This site on the target, a DUF2934 domain-containing protein from Bradyrhizobium, posed a mixed chemical problem. Aromatic and aliphatic side chains shared a largely helical surface with lysines, arginines and acids, so a binder had to cover greasy patches without leaving charges stranded away from water.

Target sequence: MEDSQSHLRAKADKYRVFARWLSDRETAQRILTLTNELEQRASAMEKPSEEDIRKRAHELWEHAGKPENRDEEFWHLAEQELRNADKSSPLRTPDNL

Starting 70-residue minibinder: SSDEDFVNAASSLLDDVEEDLGLKVLLSVLEQARDRLKAIIKAGKGSSVIRKRFKIIKKRIKETKAKLAN

Structure prediction before any mutation:
């Protein structure tokens, strides 16, 4: 029995509206923190678009030196990266030279 | 009114608040709902529905404080 993306967003919406009416700022902030977590979980369930996957896969392929016959490998990496954008993916440092 | 909107929203969320955020947050929400209901009643707008909700909220406050004391 999974929470659906729409269930998480509906719950977050209810809490966001409710937090606006609270006079206790500490309680409101705790509720808003939960709201943000619910929305992030719902976003993690969102399927990345095929266009976004293709763009990212092309970037990864170029960065790897344009290796031949590995298009599907970079497609898979891009898809995994976009699905897990806010999770424990490896740190990517800026290009430092 | 905004007080009635708050009480309606709070009443629909109390079990979720207890489950997701715990008894201390629940108590804060309940006490705010109690105060808003009391204000409605003191303003002369205390319908039978409002007074029933007031009794329900007060009962849950008592239960919540008992759970926190254990």
């Amino acid at each position: 029995m999974e929470d659906s993306q729409s269930h998480l967003r509906a719950k977050a919406d209810k809490y966001r509206v409710f937090a606006r009416w609270l006079s206790d700022r500490e309680t409101a902030q705790r509720i808003l923190t939960l709201t943000n977590e619910l929305e992030q979980r719902a976003s993690a369930m969102e399927k990345p678009s095929e266009e976004d996957i293709r763009k990212r896969a092309h970037e990864l392929w170029e960065h790897a030196g344009k290796p031949e016959n590995r298009d599907e490998e970079f497609w898979h990496l891009a898809e995994q990266e976009l699905r897990n954008a806010d999770k424990s993916s490896p740190l990517r440092t800026p290009d430092n030279l | 009114s905004s007080d009635e909107d708050f009480v309606n929203a709070a009443s629909s969320l109390l079990d979720d608040v207890e489950e997701d955020l715990g008894l201390k947050v629940l108590l804060s929400v309940l006490e705010q709902a109690r105060d808003r209901l009391k204000a409605i009643i003191k303003a002369g707008k205390g319908s039978s529905v409002i007074r029933k909700r007031f009794k329900i909220i007060k009962k849950r406050i008592k239960e919540t404080k008992a759970k926190l004391a254990n």

All structures and effects here were computed, not measured by experiment. Each variant was built on the template, meaning the best design up to that point. Residues are the binder's unless labelled as the target's.

## Variant 1: positions 10, 20 and 34

The first variant had methionine in place of Ala10, glutamate in place of Asp20 and lysine in place of Arg34. Ala10 lay against target Phe18, while Arg34 had no regular partner. Asp20 formed a salt bridge with target Lys11, hydrogen-bonded to target Tyr15 and touched target Leu34.

When these went into the binder, predicted affinity fell. No reliable binding pose emerged, so the cause stayed open.

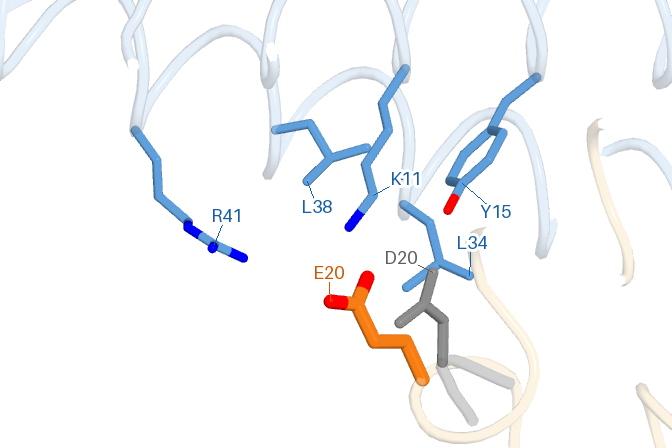
Glutamate (orange) in place of Asp20 (gray), with target Lys11, Tyr15, Leu34, Leu38 and Arg41 in blue. Only one of the repeated predictions is pictured each time, with dashes for its possible hydrogen bonds; the text follows the consensus of the predictions, so the two can differ.

## Variant 2: position 18

Lysine went in place of Glu18, a loop residue with no consistent target contact. The predicted effect on binding was negative, and the complex could not be modelled with confidence. Swapping an acid for a base may have been unfavorable near the site's lysines and arginines.

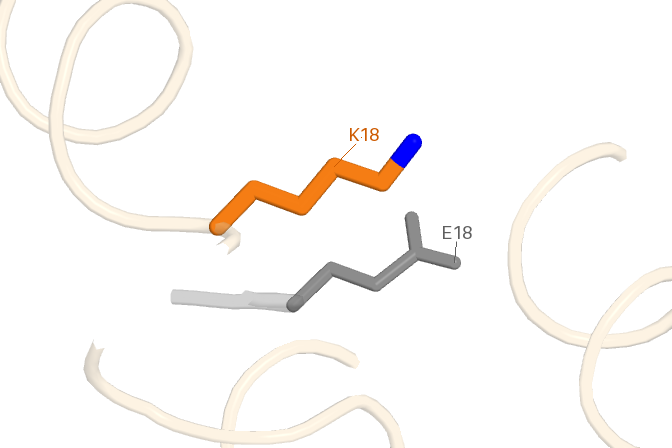
Lysine in place of Glu18, with no target residue near enough to draw.

## Variant 3: positions 22 and 25

The second helix received glutamate in place of Gly22 and isoleucine in place of Val25. Gly22 had no regular partner, and Val25 rested against target Arg30. This variant was predicted to bind worse. Its placement was uncertain, and neither substitution could be singled out.

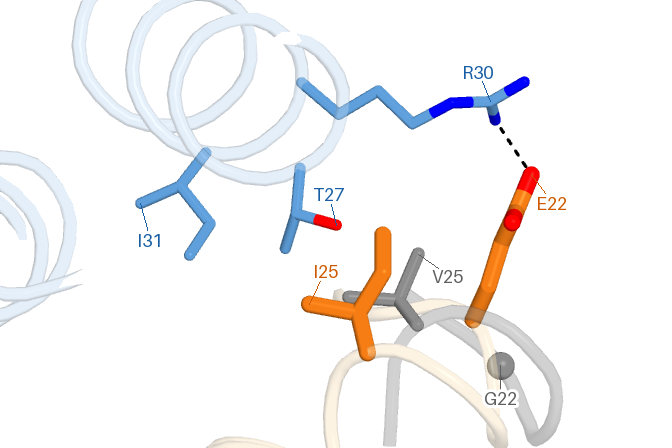
Isoleucine in place of Val25 and glutamate in place of Gly22, with target Thr27, Arg30 and Ile31.

## Variant 4: positions 6, 29 and 32

Next came leucine in place of Phe6, alanine in place of Val29 and tyrosine in place of Gln32. Phe6 nestled among target Phe18, Trp21 and Leu22, and Val29 also met target Phe18. Gln32 touched target Leu22 and hydrogen-bonded to target Ser23.

With these in the binder, computed affinity dropped, and no dependable pose was found. Shrinking both side chains beside target Phe18 plausibly left its ring poorly covered, although the tyrosine could also have hurt.

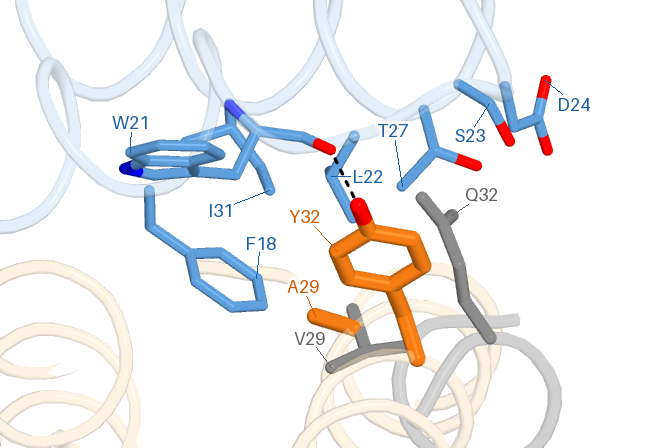
Tyrosine in place of Gln32 and alanine in place of Val29, with target residues including Phe18, Trp21, Leu22 and Ser23.

## Variant 5: positions 25, 28 and 35

This variant carried isoleucine in place of Val25, leucine in place of Ser28 and isoleucine in place of Asp35. Val25 touched target Arg30, Ser28 hydrogen-bonded to target Asp24 and Thr27, and Asp35 made no lasting contact.

The modelled effect on binding was positive, and this became the template. In a shifted pose, Ile25 met target Tyr15 and Leu34, Leu28 lay across target Thr27, Arg30 and Ile31, and Ile35 still had no partner. Ala9 reached target Phe18, while Asp20 lost its salt bridge to target Lys11. Burying more nonpolar surface probably outweighed the lost polar bonds, which compete with water, but no substitution was tested alone.

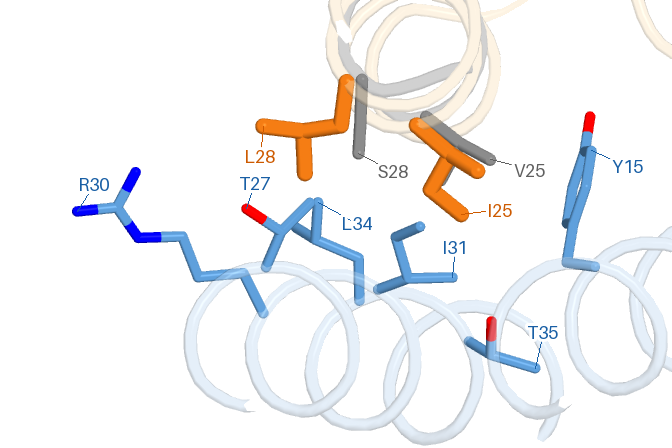
Leucine in place of Ser28 and isoleucine in place of Val25, with the old binder overlaid on the new pose beside target Tyr15, Thr27, Arg30, Ile31 and Leu34.

## Variant 6: positions 9 and 18

Glycine went in place of Ala9, which touched target Phe18 and Trp21, and lysine in place of Glu18, which now grazed target Lys11. The variant was expected to bind worse, and its pose was unresolved. Glycine removes a methyl group and tends to loosen helices, but the lysine had already been unfavorable alone and might have explained the loss.

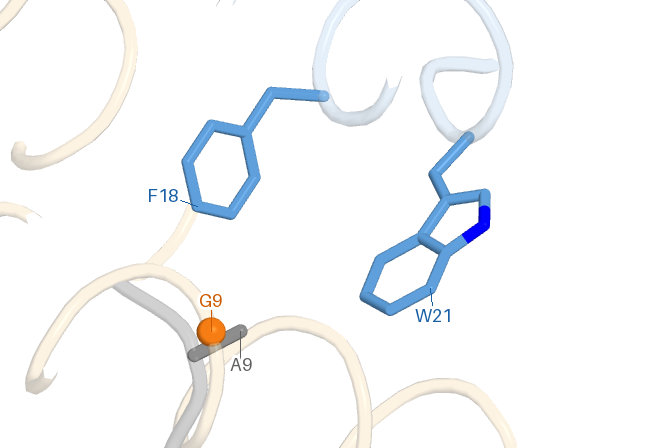
Glycine in place of Ala9, with target Phe18 and Trp21.

## Variant 7: positions 9, 20 and 29

Arginine went in place of both Ala9 and Asp20, with isoleucine in place of Val29. Ala9 faced target Phe18 and Trp21, Asp20 now formed a salt bridge with target Arg41, and Val29 contacted target Phe18.

When these were introduced, predicted affinity fell, with no trustworthy pose to inspect. The arginines were the likelier culprits, one crowding the aromatic rings and the other turning attraction to target Arg41 into repulsion.

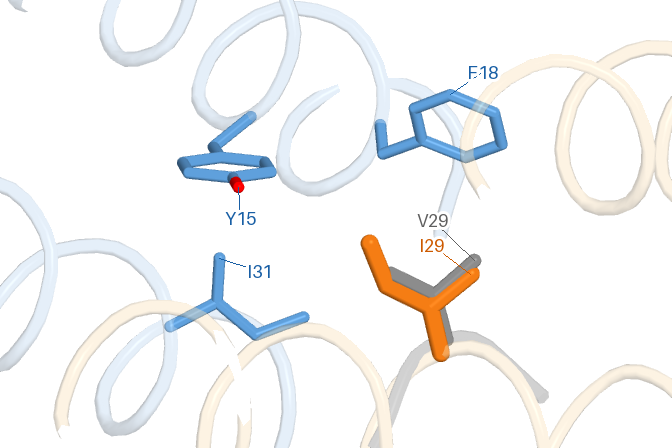
Isoleucine in place of Val29, with target Tyr15, Phe18 and Ile31.

## Variant 8: position 29

The only substitution was methionine in place of Val29, next to target Phe18. Its computed effect on binding was negative, and the binder could not be placed reliably. Hydrophobicity alone was apparently insufficient, perhaps because flexible methionine gives up more freedom on binding than a compact, branched side chain.

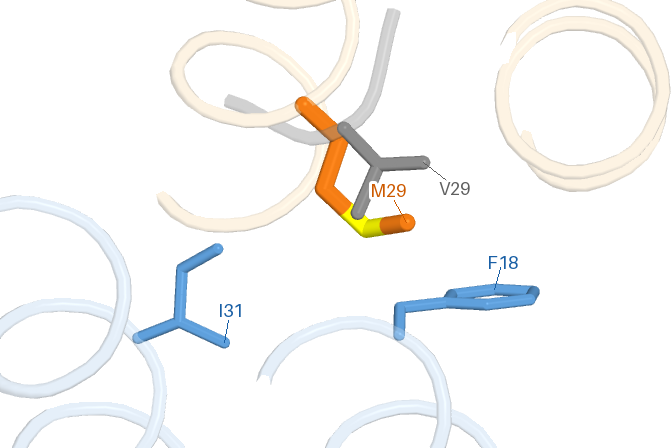
Methionine in place of Val29, with target Phe18 and Ile31.

## Variant 9: position 22

Glutamate went in place of Gly22, which only brushed target Tyr15. This variant was predicted to bind far better and became the template.

Glu22 lay against target Lys11, Tyr15 and Leu38, forming a salt bridge with the lysine and a hydrogen bond with the tyrosine. Glu18 and Glu19 also gained salt bridges, to target Lys11 and Arg41 respectively. Glutamate probably filled a gap with its methylenes while satisfying polar partners with its tip. It had also been part of the unsuccessful variant 3, so its benefit seemed to depend on the later background, perhaps through the shifted pose.

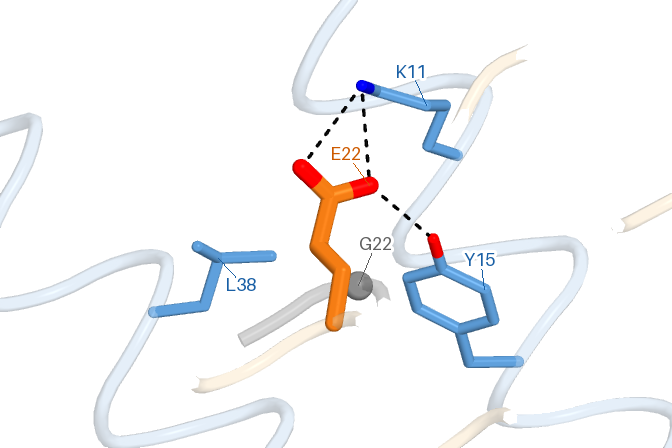
Glutamate in place of Gly22, with target Lys11, Tyr15 and Leu38.

## Variant 10: positions 19 and 29

Aspartate went in place of Glu19, the loop's partner for target Arg41, and isoleucine in place of Val29, beside target Phe18. With both in the binder, predicted affinity rose, and they were carried forward.

Each kept its partner. Ile25 gained contact with target Thr35, while Leu13 left target Tyr15 and Asp16 lost hydrogen bonds to target His7 and Lys11. These contacts did not clearly explain the gain, though isoleucine may have fitted more snugly while keeping valine's branching.

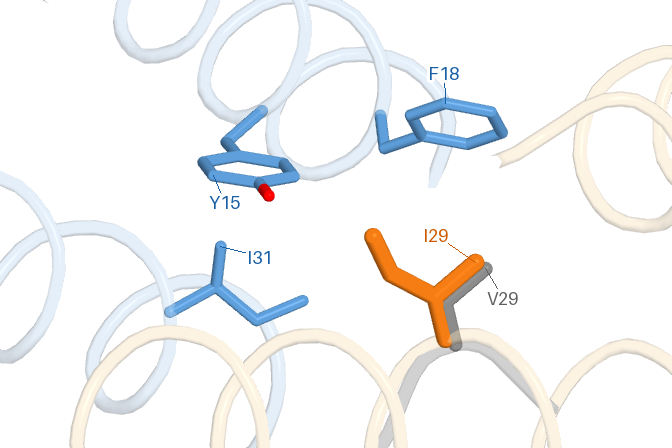
Isoleucine in place of Val29, with target Tyr15, Phe18 and Ile31.

## Variant 11: positions 10 and 22

Methionine went in place of Ala10, which skimmed target Phe18, and proline in place of Glu22, which engaged target Lys11, Tyr15 and Leu38. The predicted effect on binding was strongly negative, leaving no credible pose. Proline could not reproduce glutamate's polar bonds and may have distorted the helix, although the methionine could have contributed.

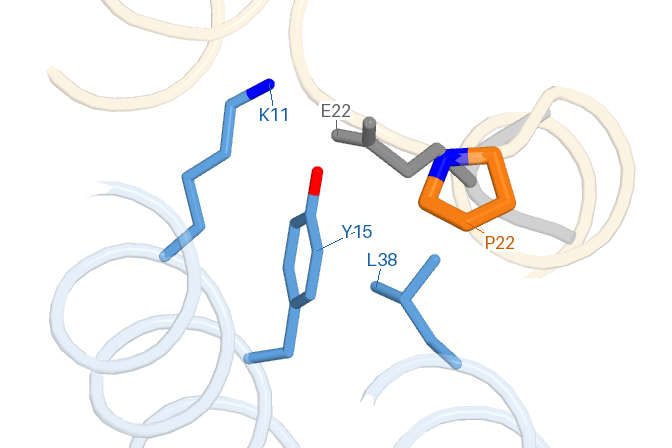
Proline in place of Glu22, overlaid on the template's pose with target Lys11, Tyr15 and Leu38.

## Variant 12: positions 5, 19 and 22

Tryptophan went in place of both Asp5 and Glu22, with leucine in place of Asp19. Asp5 leaned on target Trp21, while Asp19 and Glu22 formed salt bridges with target Arg41 and Lys11 respectively.

The variant was expected to bind far worse, and its orientation was uncertain. Neither salt bridge could survive, and hydrophobic bulk was probably a poor substitute opposite these charged residues.

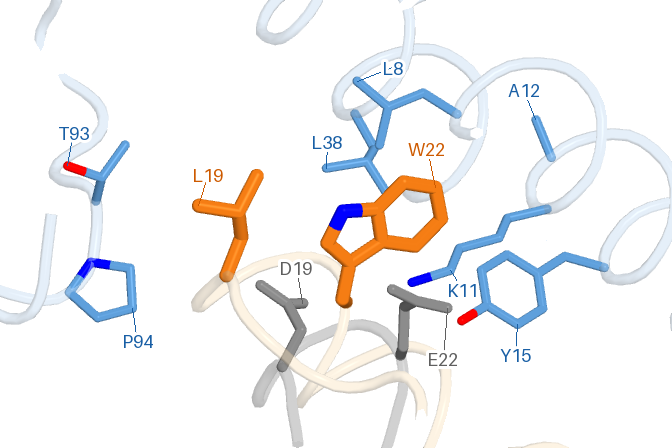
Tryptophan in place of Glu22 and leucine in place of Asp19, with target residues including Lys11, Tyr15 and Leu38.

## Variant 13: positions 19 and 21

This variant had asparagine in place of Asp19, which paired with target Arg41, and arginine in place of Leu21, which sat against target Glu37, Leu38 and Arg41. When both went in, modelled affinity fell sharply.

The pose shifted and Arg21 formed a salt bridge with target Glu37, but Asn19 had no stable partner and Asp20 also let go of target Arg41. The new ion pair apparently could not repay the loss of those bridges and the leucine's packing.

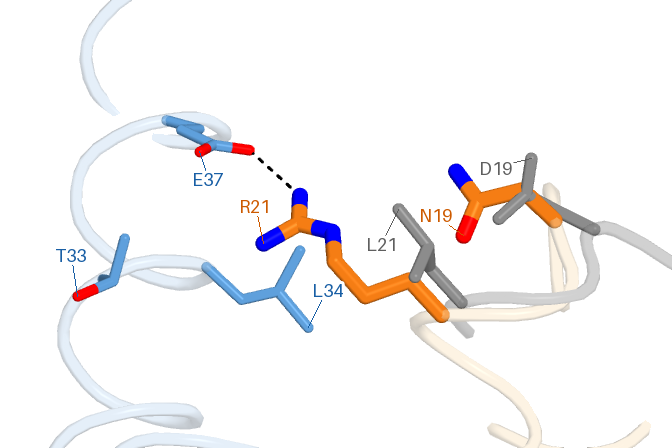
Arginine in place of Leu21 and asparagine in place of Asp19, with the old binder overlaid on the new pose beside target Thr33, Leu34 and Glu37.

## Variant 14: positions 6, 21 and 29

Tyrosine went in place of both Phe6 and Ile29, with glutamate in place of Leu21. Phe6 and Ile29 shared target Phe18, and Leu21 covered target Glu37, Leu38 and Arg41.

The computed effect on binding was strongly negative, and no convincing pose emerged. The tyrosines may have crowded target Phe18, and the glutamate may have repelled target Glu37.

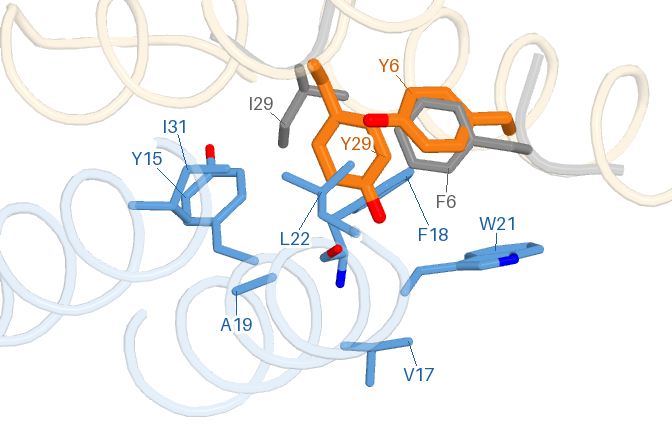
Tyrosine in place of Ile29 and Phe6, overlaid on the template's pose with target residues including Tyr15, Phe18, Trp21 and Leu22.

## Variant 15: positions 2, 5 and 21

Aspartate went in place of Ser2, phenylalanine in place of Asp5 and valine in place of Leu21. Ser2 grazed target Trp21, Asp5 rested on it, and Leu21 met target Glu37, Leu38 and Arg41.

This variant was predicted to bind worse. Asp2 found no lasting partner, yet Phe5 still met target Trp21, and Val21 kept the leucine's partners while adding target Leu34. The contacts did not explain the loss.

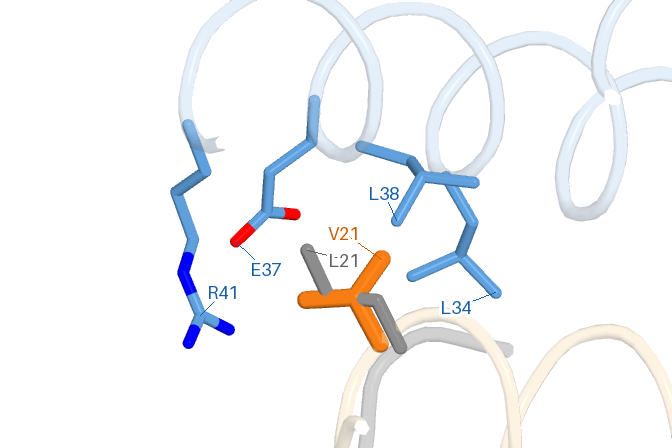
Valine in place of Leu21, with target Leu34, Glu37, Leu38 and Arg41.

## Variant 16: positions 5, 6 and 10

The first helix received glutamate in place of Asp5 and leucine in place of both Phe6 and Ala10. Asp5 touched target Trp21, Phe6 spanned target Phe18, Trp21 and Leu22, and Ala10 just reached target Phe18.

With these in the binder, predicted affinity declined. Leu10 settled against target Phe18, but Leu6 kept only target Trp21, which Glu5 scarcely reached. Leucine probably could not cover this patch as broadly as the phenyl ring had, though that substitution was not isolated.

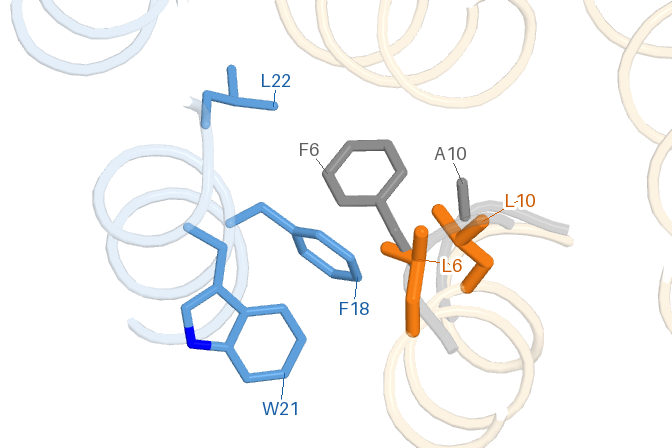
Leucine in place of Phe6 and Ala10, with target Phe18, Trp21 and Leu22.

## What the predictions favored

The best design was variant 10, predicted to bind far better than the start. It had acquired Asp19, Glu22, Ile25, Leu28, Ile29 and Ile35, the last without any consistent target contact.

Final sequence: SSDEDFVNAASSLLDDVEDDLELKILLLILEQARIRLKAIIKAGKGSSVIRKRFKIIKKRIKETKAKLAN

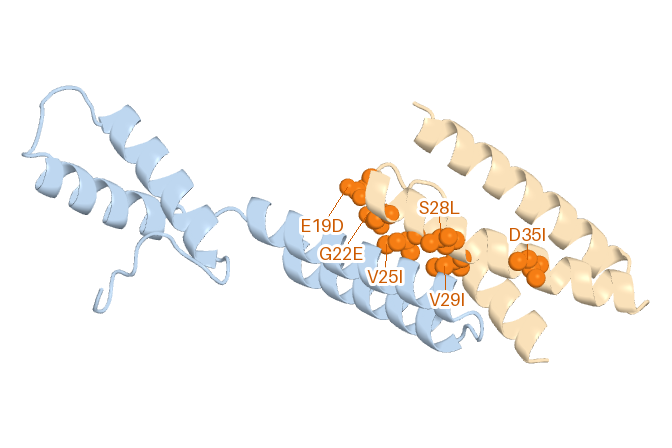
The final complex, with the target pale blue, the binder pale orange and side chains that differ from the start as orange spheres.

The predictions favored a nonpolar face with acids at one end. Aromatic Phe6, small Ala9, Leu13 and branched Ile29 surrounded target Phe18, with the first two also covering target Trp21. Aliphatic Leu21, Ile25 and Leu28 followed the target helix from its Arg41 back to its Thr27. Asp19 and Asp20 paired with target Arg41, while Glu22, the clearest individual gain, engaged target Lys11 and Tyr15.

They disfavored methionine at binder position 29 and lysine at 18. With less certainty about individual causes, they also went against replacing Phe6, Ala9 or Leu21, enlarging Ala10, or removing the acids at 19, 20 and 22. Overall, they favored close-fitting hydrophobic side chains over the target's greasy patches and carboxylates opposite its Lys11 and Arg41.